Changes to a minibinder for bacterial 6,7-dimethyl-8-ribityllumazine synthase

The target is bacterial 6,7-dimethyl-8-ribityllumazine synthase: MREYEGKLIGTGMRFGLVVSRWNDLVTRRLLEGAVGALRAHGVEEEALEVAWVPGSFELPLLARQMARSGRYEAVIALGCLIRGATDHYSLIAAAVTHALQHTMLQSDIPIAFGVLTTDTLEQALERAGTKAGNKGAEAALAALEVANLMKAYRGG

The starting minibinder is: GDEEVMMLMIRLQRIMRAEPKMTNEEYRKELEELLEKMEAAVKENEEEVERMEKEGDPDLELAKGWLFVAQLLARAIRLMIKEVNAKIKAENQ

Structure prediction before any mutation:
């Protein structure tokens, strides 16, 4: 059998990052984790392009535009939704999550998700740190791996 | 389609962000206008899914996915209107 692998080598690759300003205490940390992970794997700072959007609702639209631009090997969407006790907030969080999933399925390049949905700010900060992991870094490494996997599959 | 649903979703966020600068009546009016558009989008997407099922369209499952997003948003907006109606009623007593 033949196996394809996505190496964690980012040399010469370009990434688009779309970051929600909503809950920016958390999303700034997600961005730092994502950039740090990509830089640690050979991605040059000049190859990273960051777009800040007002909130997580804009993530699907901008991520799609970045993916369609032809400028990047992958896109990373970063956001934070801290859930209240109300059912309408849960419905909104679900809608955003599903919209991001469908946007990725419509894309010719990887779109990785670093979008936190937590009950509290403290929970979100735990997933945007170093000792409990950083969801932005995880999303960035997944994007890098899958982009390289797709290159290996298409071109050998 | 998906672009209409995405734009309506973005409009919802803008209304929610503007809420502290609005009276409850102004907020309700914005939500009601958005709900009308969202419900129209749900109906249009339901009709499109039904047509795609009959024709065996290969994009059927993706279309169902966007219909689901629209349905979730419409339900959320209805709950938000119910909540603000209660606030307006309390203000008038």
């Amino acid at each position: 059998m033949r196996e394809y692998e996505g190496k964690l080598i980012g040399t010469g690759m370009r990434f688009g990052l779309v970051v929600s300003r909503w809950n920016d205490l958390v999303t700034r940390r997600l961005l730092e984790g994502a950039v740090g992970a990509l830089r640690a794997h050979g991605v040059e700072e000049e190859a990273l392009e960051v777009a800040w959007v007002p909130g997580s609702f804009e993530l699907p639209l901008l991520a799609r535009q970045m993916a369609r631009s032809g400028r990047y090997e992958a896109v990373i969407a970063l956001g934070c939704l801290i859930r209240g006790a109300t059912d309408h907030y849960s419905l909104i969080a679900a809608a955003v999550t599903h919209a991001l999933q469908h946007t990725m399925l419509q894309s010719d390049i990887p779109i990785a998700f670093g979008v936190l949905t937590t009950d509290t700010l403290e929970q979100a900060l735990e997933r945007a740190g170093t000792k409990a992991g950083n969801k932005g870094a995880e999303a960035a490494l997944a994007a890098l791996e899958v982009a390289n996997l797709m290159k290996a599959y298409r071109g050998g | 389609g998906d672009e209409e649903v995405m734009m309506l979703m973005i409009r919802l966020q803008r209304i929610m962000r503007a809420e502290p600068k609005m009276t409850n009546e102004e907020y309700r009016k914005e939500l009601e206008e958005l709900l009308e558009k969202m419900e129209a989008a749900v109906k249009e997407n339901e009709e499109e899914v039904e047509r795609m099922e009959k024709e065996g369209d290969p994009d059927l499952e993706l279309a169902k996915g966007w219909l689901f997003v629209a349905q979730l948003l419409a339900r959320a907006i209805r709950l938000m209107i119910k909540e603000v109606n209660a606030k307006i009623k309390a203000e008038n007593q």

Every structure and binding effect described here is a computed prediction, not a measurement.

1. What happens when the binder takes E3D in helix 1 and L72W in helix 3? E3 forms a salt bridge with target R64, and L72 rests against target A94 and A95. The pair is predicted to be severely damaging. D3 keeps the bridge, but W72 moves to target L91, while binder R75 loses L91 and G65 loses its backbone hydrogen bond to target H102. Tryptophan may be too bulky to lie against the two alanines.

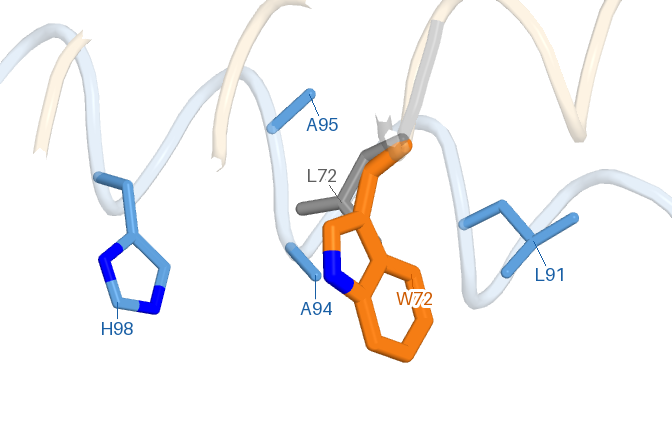
L72W near target L91, A94, A95 and H98, with the old side chain gray, the new one orange and target residues blue. Dashes in these pictures mark polar contacts in a single prediction; the description keeps to bonds found in a majority of the models.

2. How do L72F and L79W, both in helix 3, affect the starting design? L72 covers target A94 and A95, and L79 meets target D87 and H88. Severe damage is predicted. No reliable bound arrangement emerges, so the new contacts are unknown. Two larger rings could hold the helix off the target, though either might be responsible.

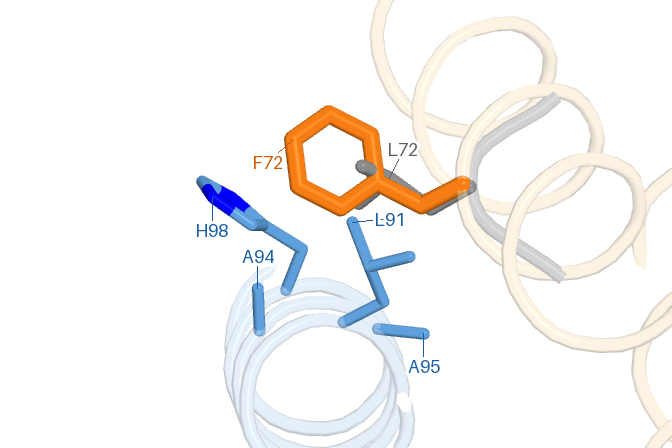
L72F beside target L91, A94, A95 and H98.

3. What follows from D2L and R17Y in helix 1? D2 pairs with target R64 and hydrogen-bonds to target Q106, while R17 touches target P54 and bonds to its backbone. Together the changes are predicted to be damaging. L2 merely leans on R64, Y17 shifts to target W22, and binder V69 picks up target A99. The added nonpolar contact probably fails to repay the lost polar bonds.

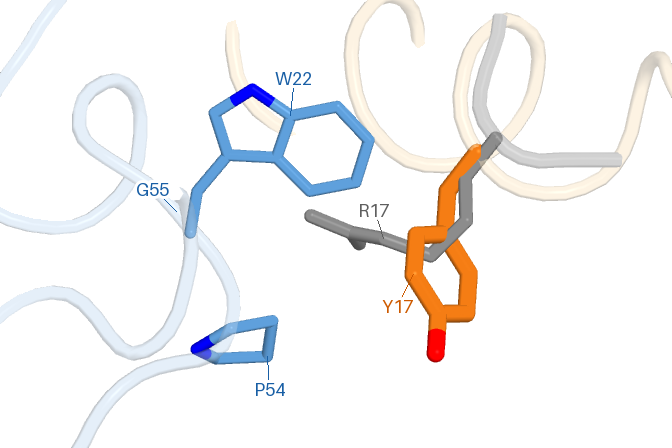
R17Y with target W22, P54 and G55.

4. How does the starting design respond to Q13F and V69L? Q13, in helix 1, lies against target G55 and F57 and hydrogen-bonds to the F57 backbone and E58. V69, in helix 3, touches target H98. The combination is predicted to be damaging. F13 retains only F57, and L69 moves to target A95 and A99. Binder R17 gains a salt bridge to E58 and L62 a backbone bond to target H102, but D2, G65 and W66 each give up an interaction. Phenylalanine cannot make glutamine's hydrogen bonds, which may explain part of the cost.

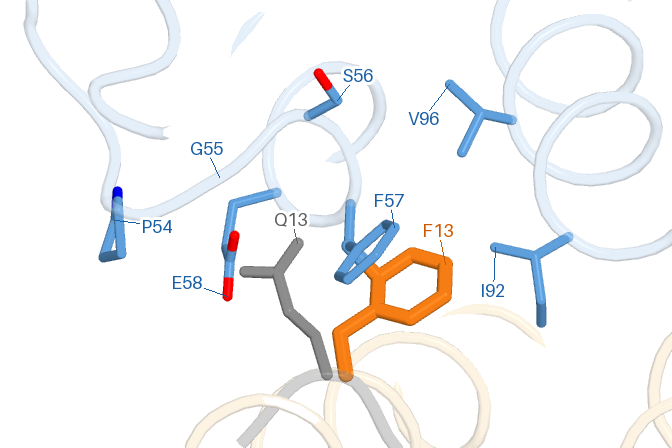
Q13F among target residues including G55, F57 and E58.

5. What do the neighboring changes G65S and W66I do in helix 3? The G65 backbone hydrogen-bonds to target H102, while W66 covers target A99 and H102 and bonds to Q106. This pair is predicted to be advantageous, and it is carried forward in the best design so far. S65 bonds to H102 and I66 sits against it. Binder D2 now touches and bonds to H102 too, and V69 reaches A99, although E3 and M6 loosen from target R64. Removing the large ring may let the binder settle around H102, but the effects of the two changes cannot be separated here.

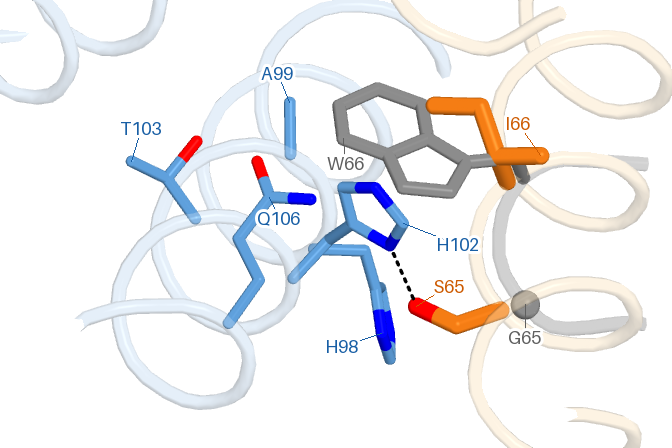
W66I and G65S near target H98, A99, H102, T103 and Q106.

6. With S65 and I66 in place, what comes of E3D and R17W in helix 1? E3 only grazes target R64, and R17 rests on target P54. The changes are predicted to be tolerated, with no clear gain, and neither is kept. D3 forms a salt bridge with R64, and W17 spreads over target W22, P54 and G55. These added contacts do not explain the level result.

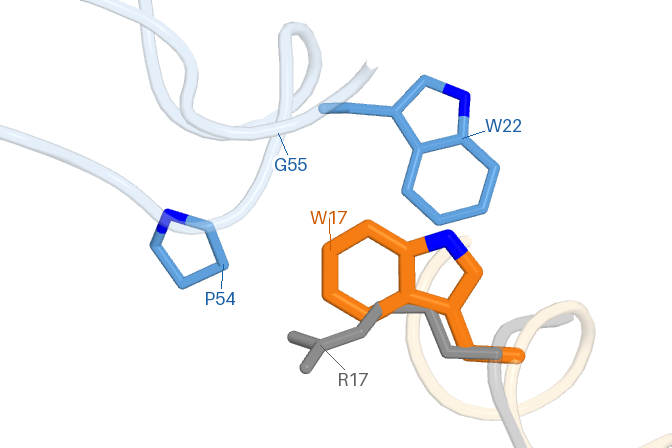
R17W alongside target W22, P54 and G55.

7. What if R17W is instead paired with M6L, also in helix 1? M6 touches target P60, and R17 touches target P54. The prediction is that the pair is advantageous, so both changes join the best design so far. L6 lies against target L61, and W17 again covers the loop residues W22, P54 and G55. Leucine is less flexible than methionine and may fit more firmly here. Comparison with trial 6 points toward M6L, though it may need W17 to help.

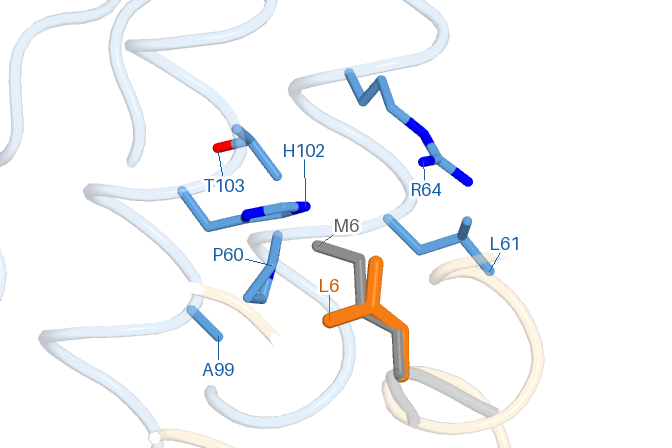
M6L amid target residues including P60, L61 and R64.

8. How do I10V in helix 1 and L79V in helix 3 affect this design? I10 sits against target E58, and L79 against target D87 and H88. Both shortenings together are predicted to be tolerated, leaving the best design so far unchanged. The valines keep the same partners, suggesting that neither site needs the longer side chain.

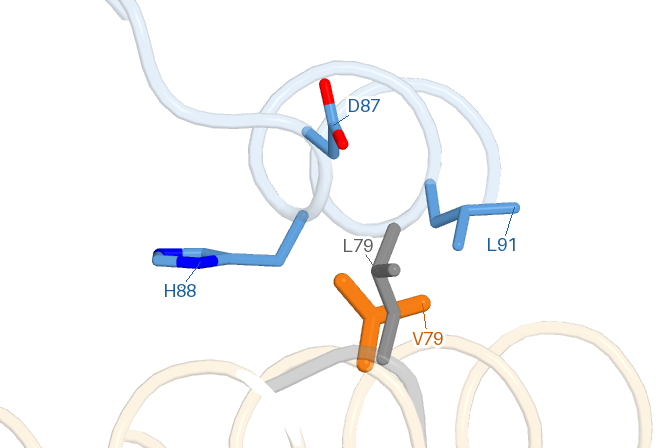
L79V next to target D87, H88 and L91.

9. What is the effect of L62I and F68K in helix 3? L62 meets target L105 and Q106, and F68 lies on target H98. The predicted effect is neutral, and the pair is set aside. I62 keeps L105 but not Q106, while K68 still contacts H98. Lysine's long carbon chain can probably stand in for the ring.

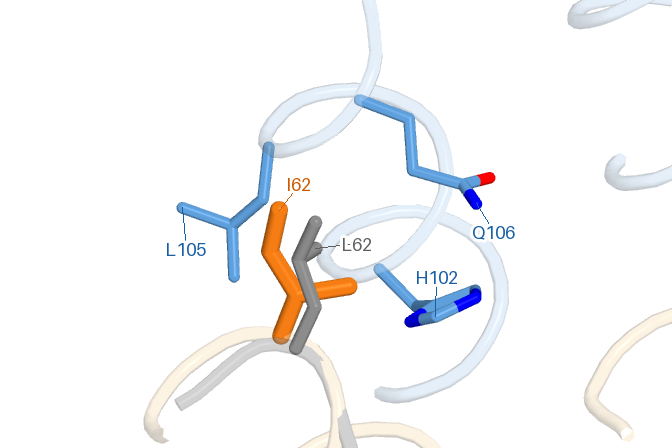
L62I near target H102, L105 and Q106.

10. What happens with E3D in helix 1 and R75Q in helix 3? E3 just brushes target L61 and R64, while R75 leans on target L91. The changes are predicted to be tolerated but bring no advance, so they are not adopted. D3 bridges to R64, and Q75 stays on L91. That contact seems to depend on the side chain's carbon stem more than on its charge.

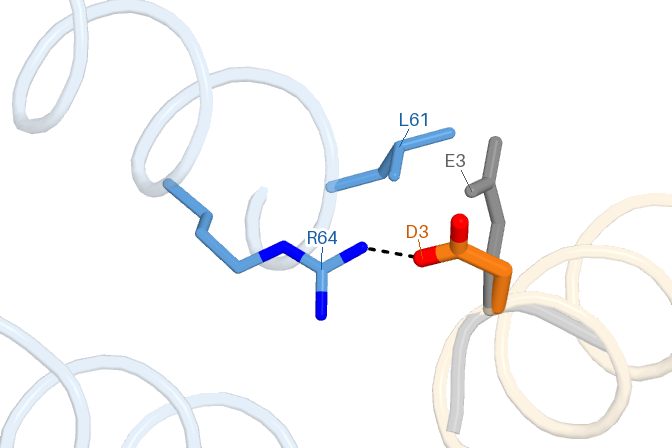
E3D with target L61 and R64.

11. How does E3D fare alongside L79T in helix 3? E3 makes only glancing contact with target L61 and R64, and L79 touches target D87 and H88. This combination is predicted to be tolerated, and the best design so far stands. D3 again pairs with R64, T79 keeps both partners, and binder E83 gains a hydrogen bond to the H88 backbone. The polar surroundings plausibly accommodate threonine. The D3 bridge, perhaps weakened by exposure to water, again brings no evident benefit.

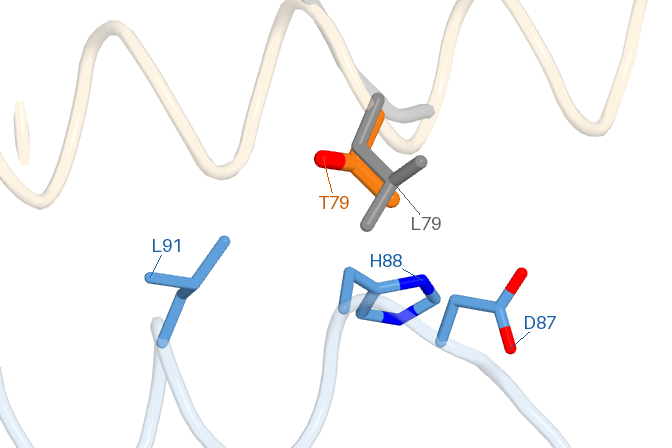
L79T beside target D87, H88 and L91.

12. What do D2E in helix 1 and S65V in helix 3 bring? D2 bridges to target R64, touches H102 and hydrogen-bonds to H102 and Q106. S65 also bonds to H102. The pair is predicted to be highly damaging. E2 preserves the interactions of D2, whereas V65 presses on target H98 and H102 without a hydrogen bond, and binder M16 loses target F57. Branched valine may crowd the histidines and shift the binder, although the longer acid could also contribute.

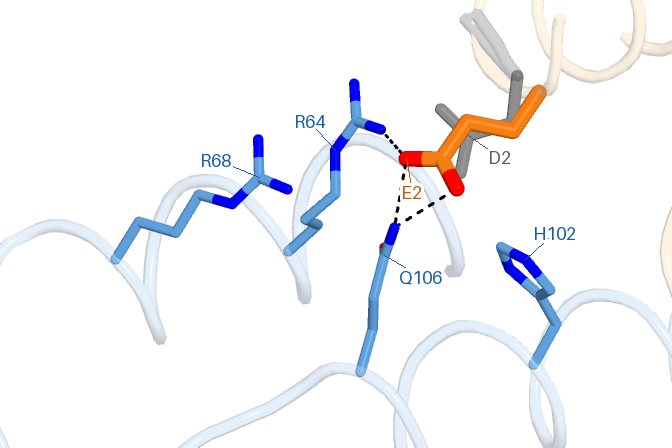
D2E near target R64, R68, H102 and Q106.

13. What results from D2N and I10E in helix 1? D2 engages target R64, H102 and Q106, while I10 rests on target E58. The predicted damage is severe. The complex cannot be modelled with confidence, so any reason is tentative. Asparagine lacks the charge that pairs with R64, and glutamate would put a negative charge beside E58. Either could be costly.

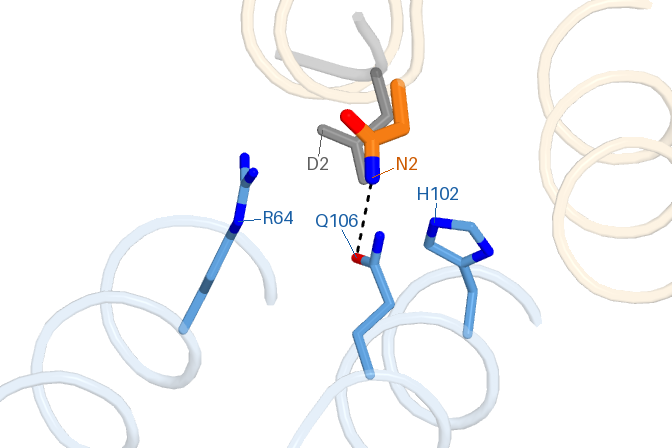
D2N alongside target R64, H102 and Q106.

14. How does the binder respond to L6A in helix 1 and A76W in helix 3? L6 contacts target L61, and A76 nestles against target L91 and I92. These changes are predicted to be very damaging, and they leave no dependable model of the complex. Alanine would take away nonpolar surface near L61, while tryptophan probably cannot fit the space that a methyl group fills at position 76.

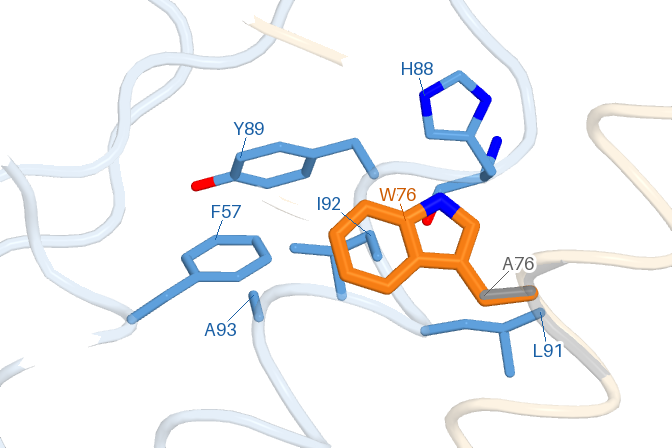
A76W, with the variant laid onto the earlier design's pose, among target residues including H88, L91 and I92.

15. What about L62Y and A76D, both in helix 3? L62 lies against target L105 and Q106, and A76 against target L91 and I92. Here the changes are predicted to be severely damaging, with the binder's placement left uncertain. Burying an acid against leucine and isoleucine is a plausible cause, though the larger tyrosine may also disturb the fit.

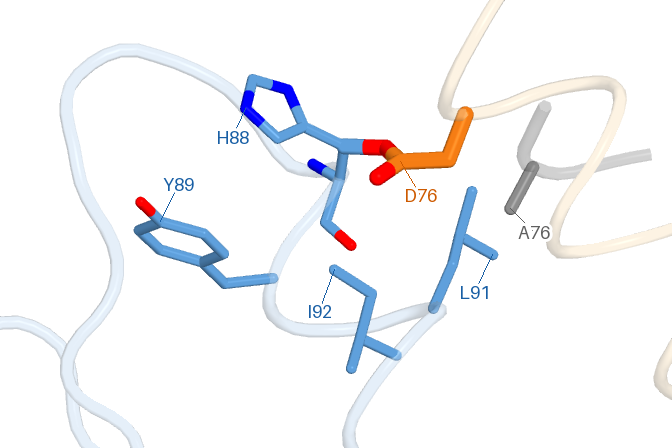
A76D with target H88, Y89, L91 and I92.

16. What follows when S65G restores the original glycine and F68Y changes a nearby ring in helix 3? S65 hydrogen-bonds to target H102, and F68 rests on target H98. The pair is predicted to be tolerated and is not carried forward. G65 has no persistent target contact, while Y68 stays on H98. Unless tyrosine compensates, the serine's bond is dispensable, which suggests that small size matters more at position 65 and that W66I may have driven the gain in trial 5.

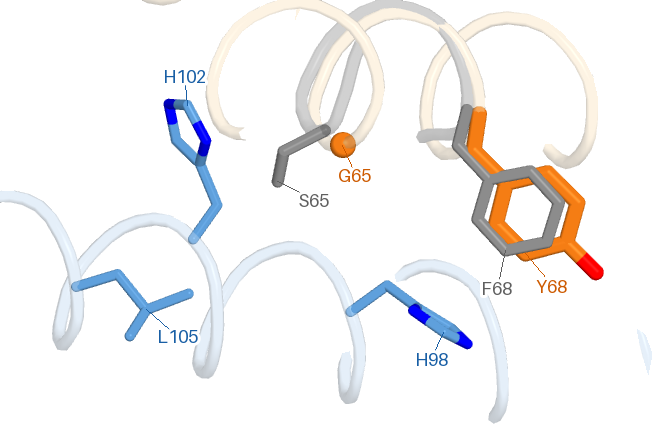
S65G and F68Y near target H98, H102 and L105.

17. What do L6A and Q13R do in helix 1? L6 touches target L61, while Q13 lies on target G55 and F57 and hydrogen-bonds to the F57 backbone and E58. In combination they are predicted to be damaging. A6 has no lasting contact. R13 meets target P54, F57 and E58 and forms a salt bridge with E58, but the backbone bond disappears. Binder M9 also loses target P60, and W17 loses G55. The new bridge apparently cannot offset these losses, which may stem from either change.

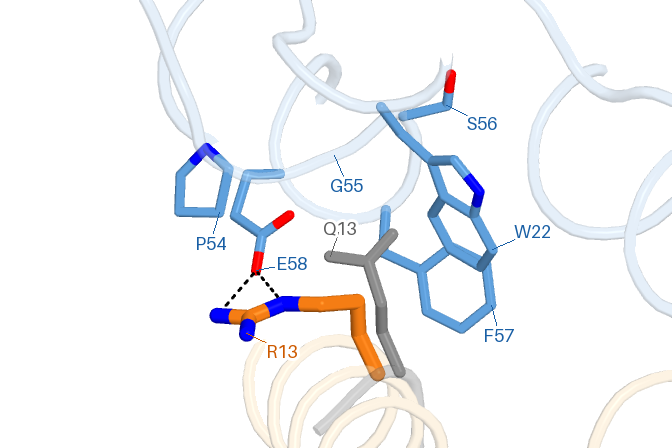
Q13R among target residues including P54, G55, F57 and E58.

The best design overall comes from trial 7. It carries M6L, R17W, G65S and W66I, has a confidently modelled interface, and is predicted to be far better than the start.

Its sequence is: GDEEVLMLMIRLQRIMWAEPKMTNEEYRKELEELLEKMEAAVKENEEEVERMEKEGDPDLELAKSILFVAQLLARAIRLMIKEVNAKIKAENQ

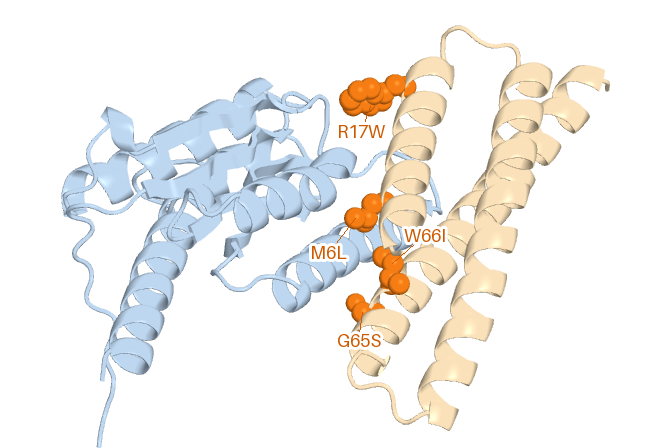
The final complex, with the target pale blue, the binder pale orange and side chains that differ from the start as orange spheres.

The predictions favor a binder that lays two helices across this target, combining close nonpolar fit with a few well-placed polar groups. Since changes came in pairs, preferences at single positions remain inferences.

In helix 1, the predictions favor an acid at position 2, reaching target R64, H102 and Q106, and glutamine at 13, bonding to the F57 backbone and E58. Binder M9, L12 and M16 surround target F57, and R14 pairs with E58. Leucine at 6 suits target L61, isoleucine or valine serves at 10, and tryptophan at 17 covers the W22, P54 and G55 loop surface.

In helix 3, they favor serine or glycine at 65 and isoleucine at 66, beside target H102. Binder V69, L72 and L73 supply moderate nonpolar side chains along target A94, A95, H98 and A99, and alanine at 76 fits against L91 and I92. Binder M80 and E83 meet target H88, although E83 sits close to the like charge of D87. There is more latitude at 68 (phenylalanine, tyrosine or lysine), 75 (arginine or glutamine) and 79 (leucine, valine or threonine).

The predictions argue against large rings at 72 or 76, acids at 10 or 76, valine at 65, alanine at 6, removing the charge at 2 and replacing Q13. An extra salt bridge from position 3 offers no clear predicted gain.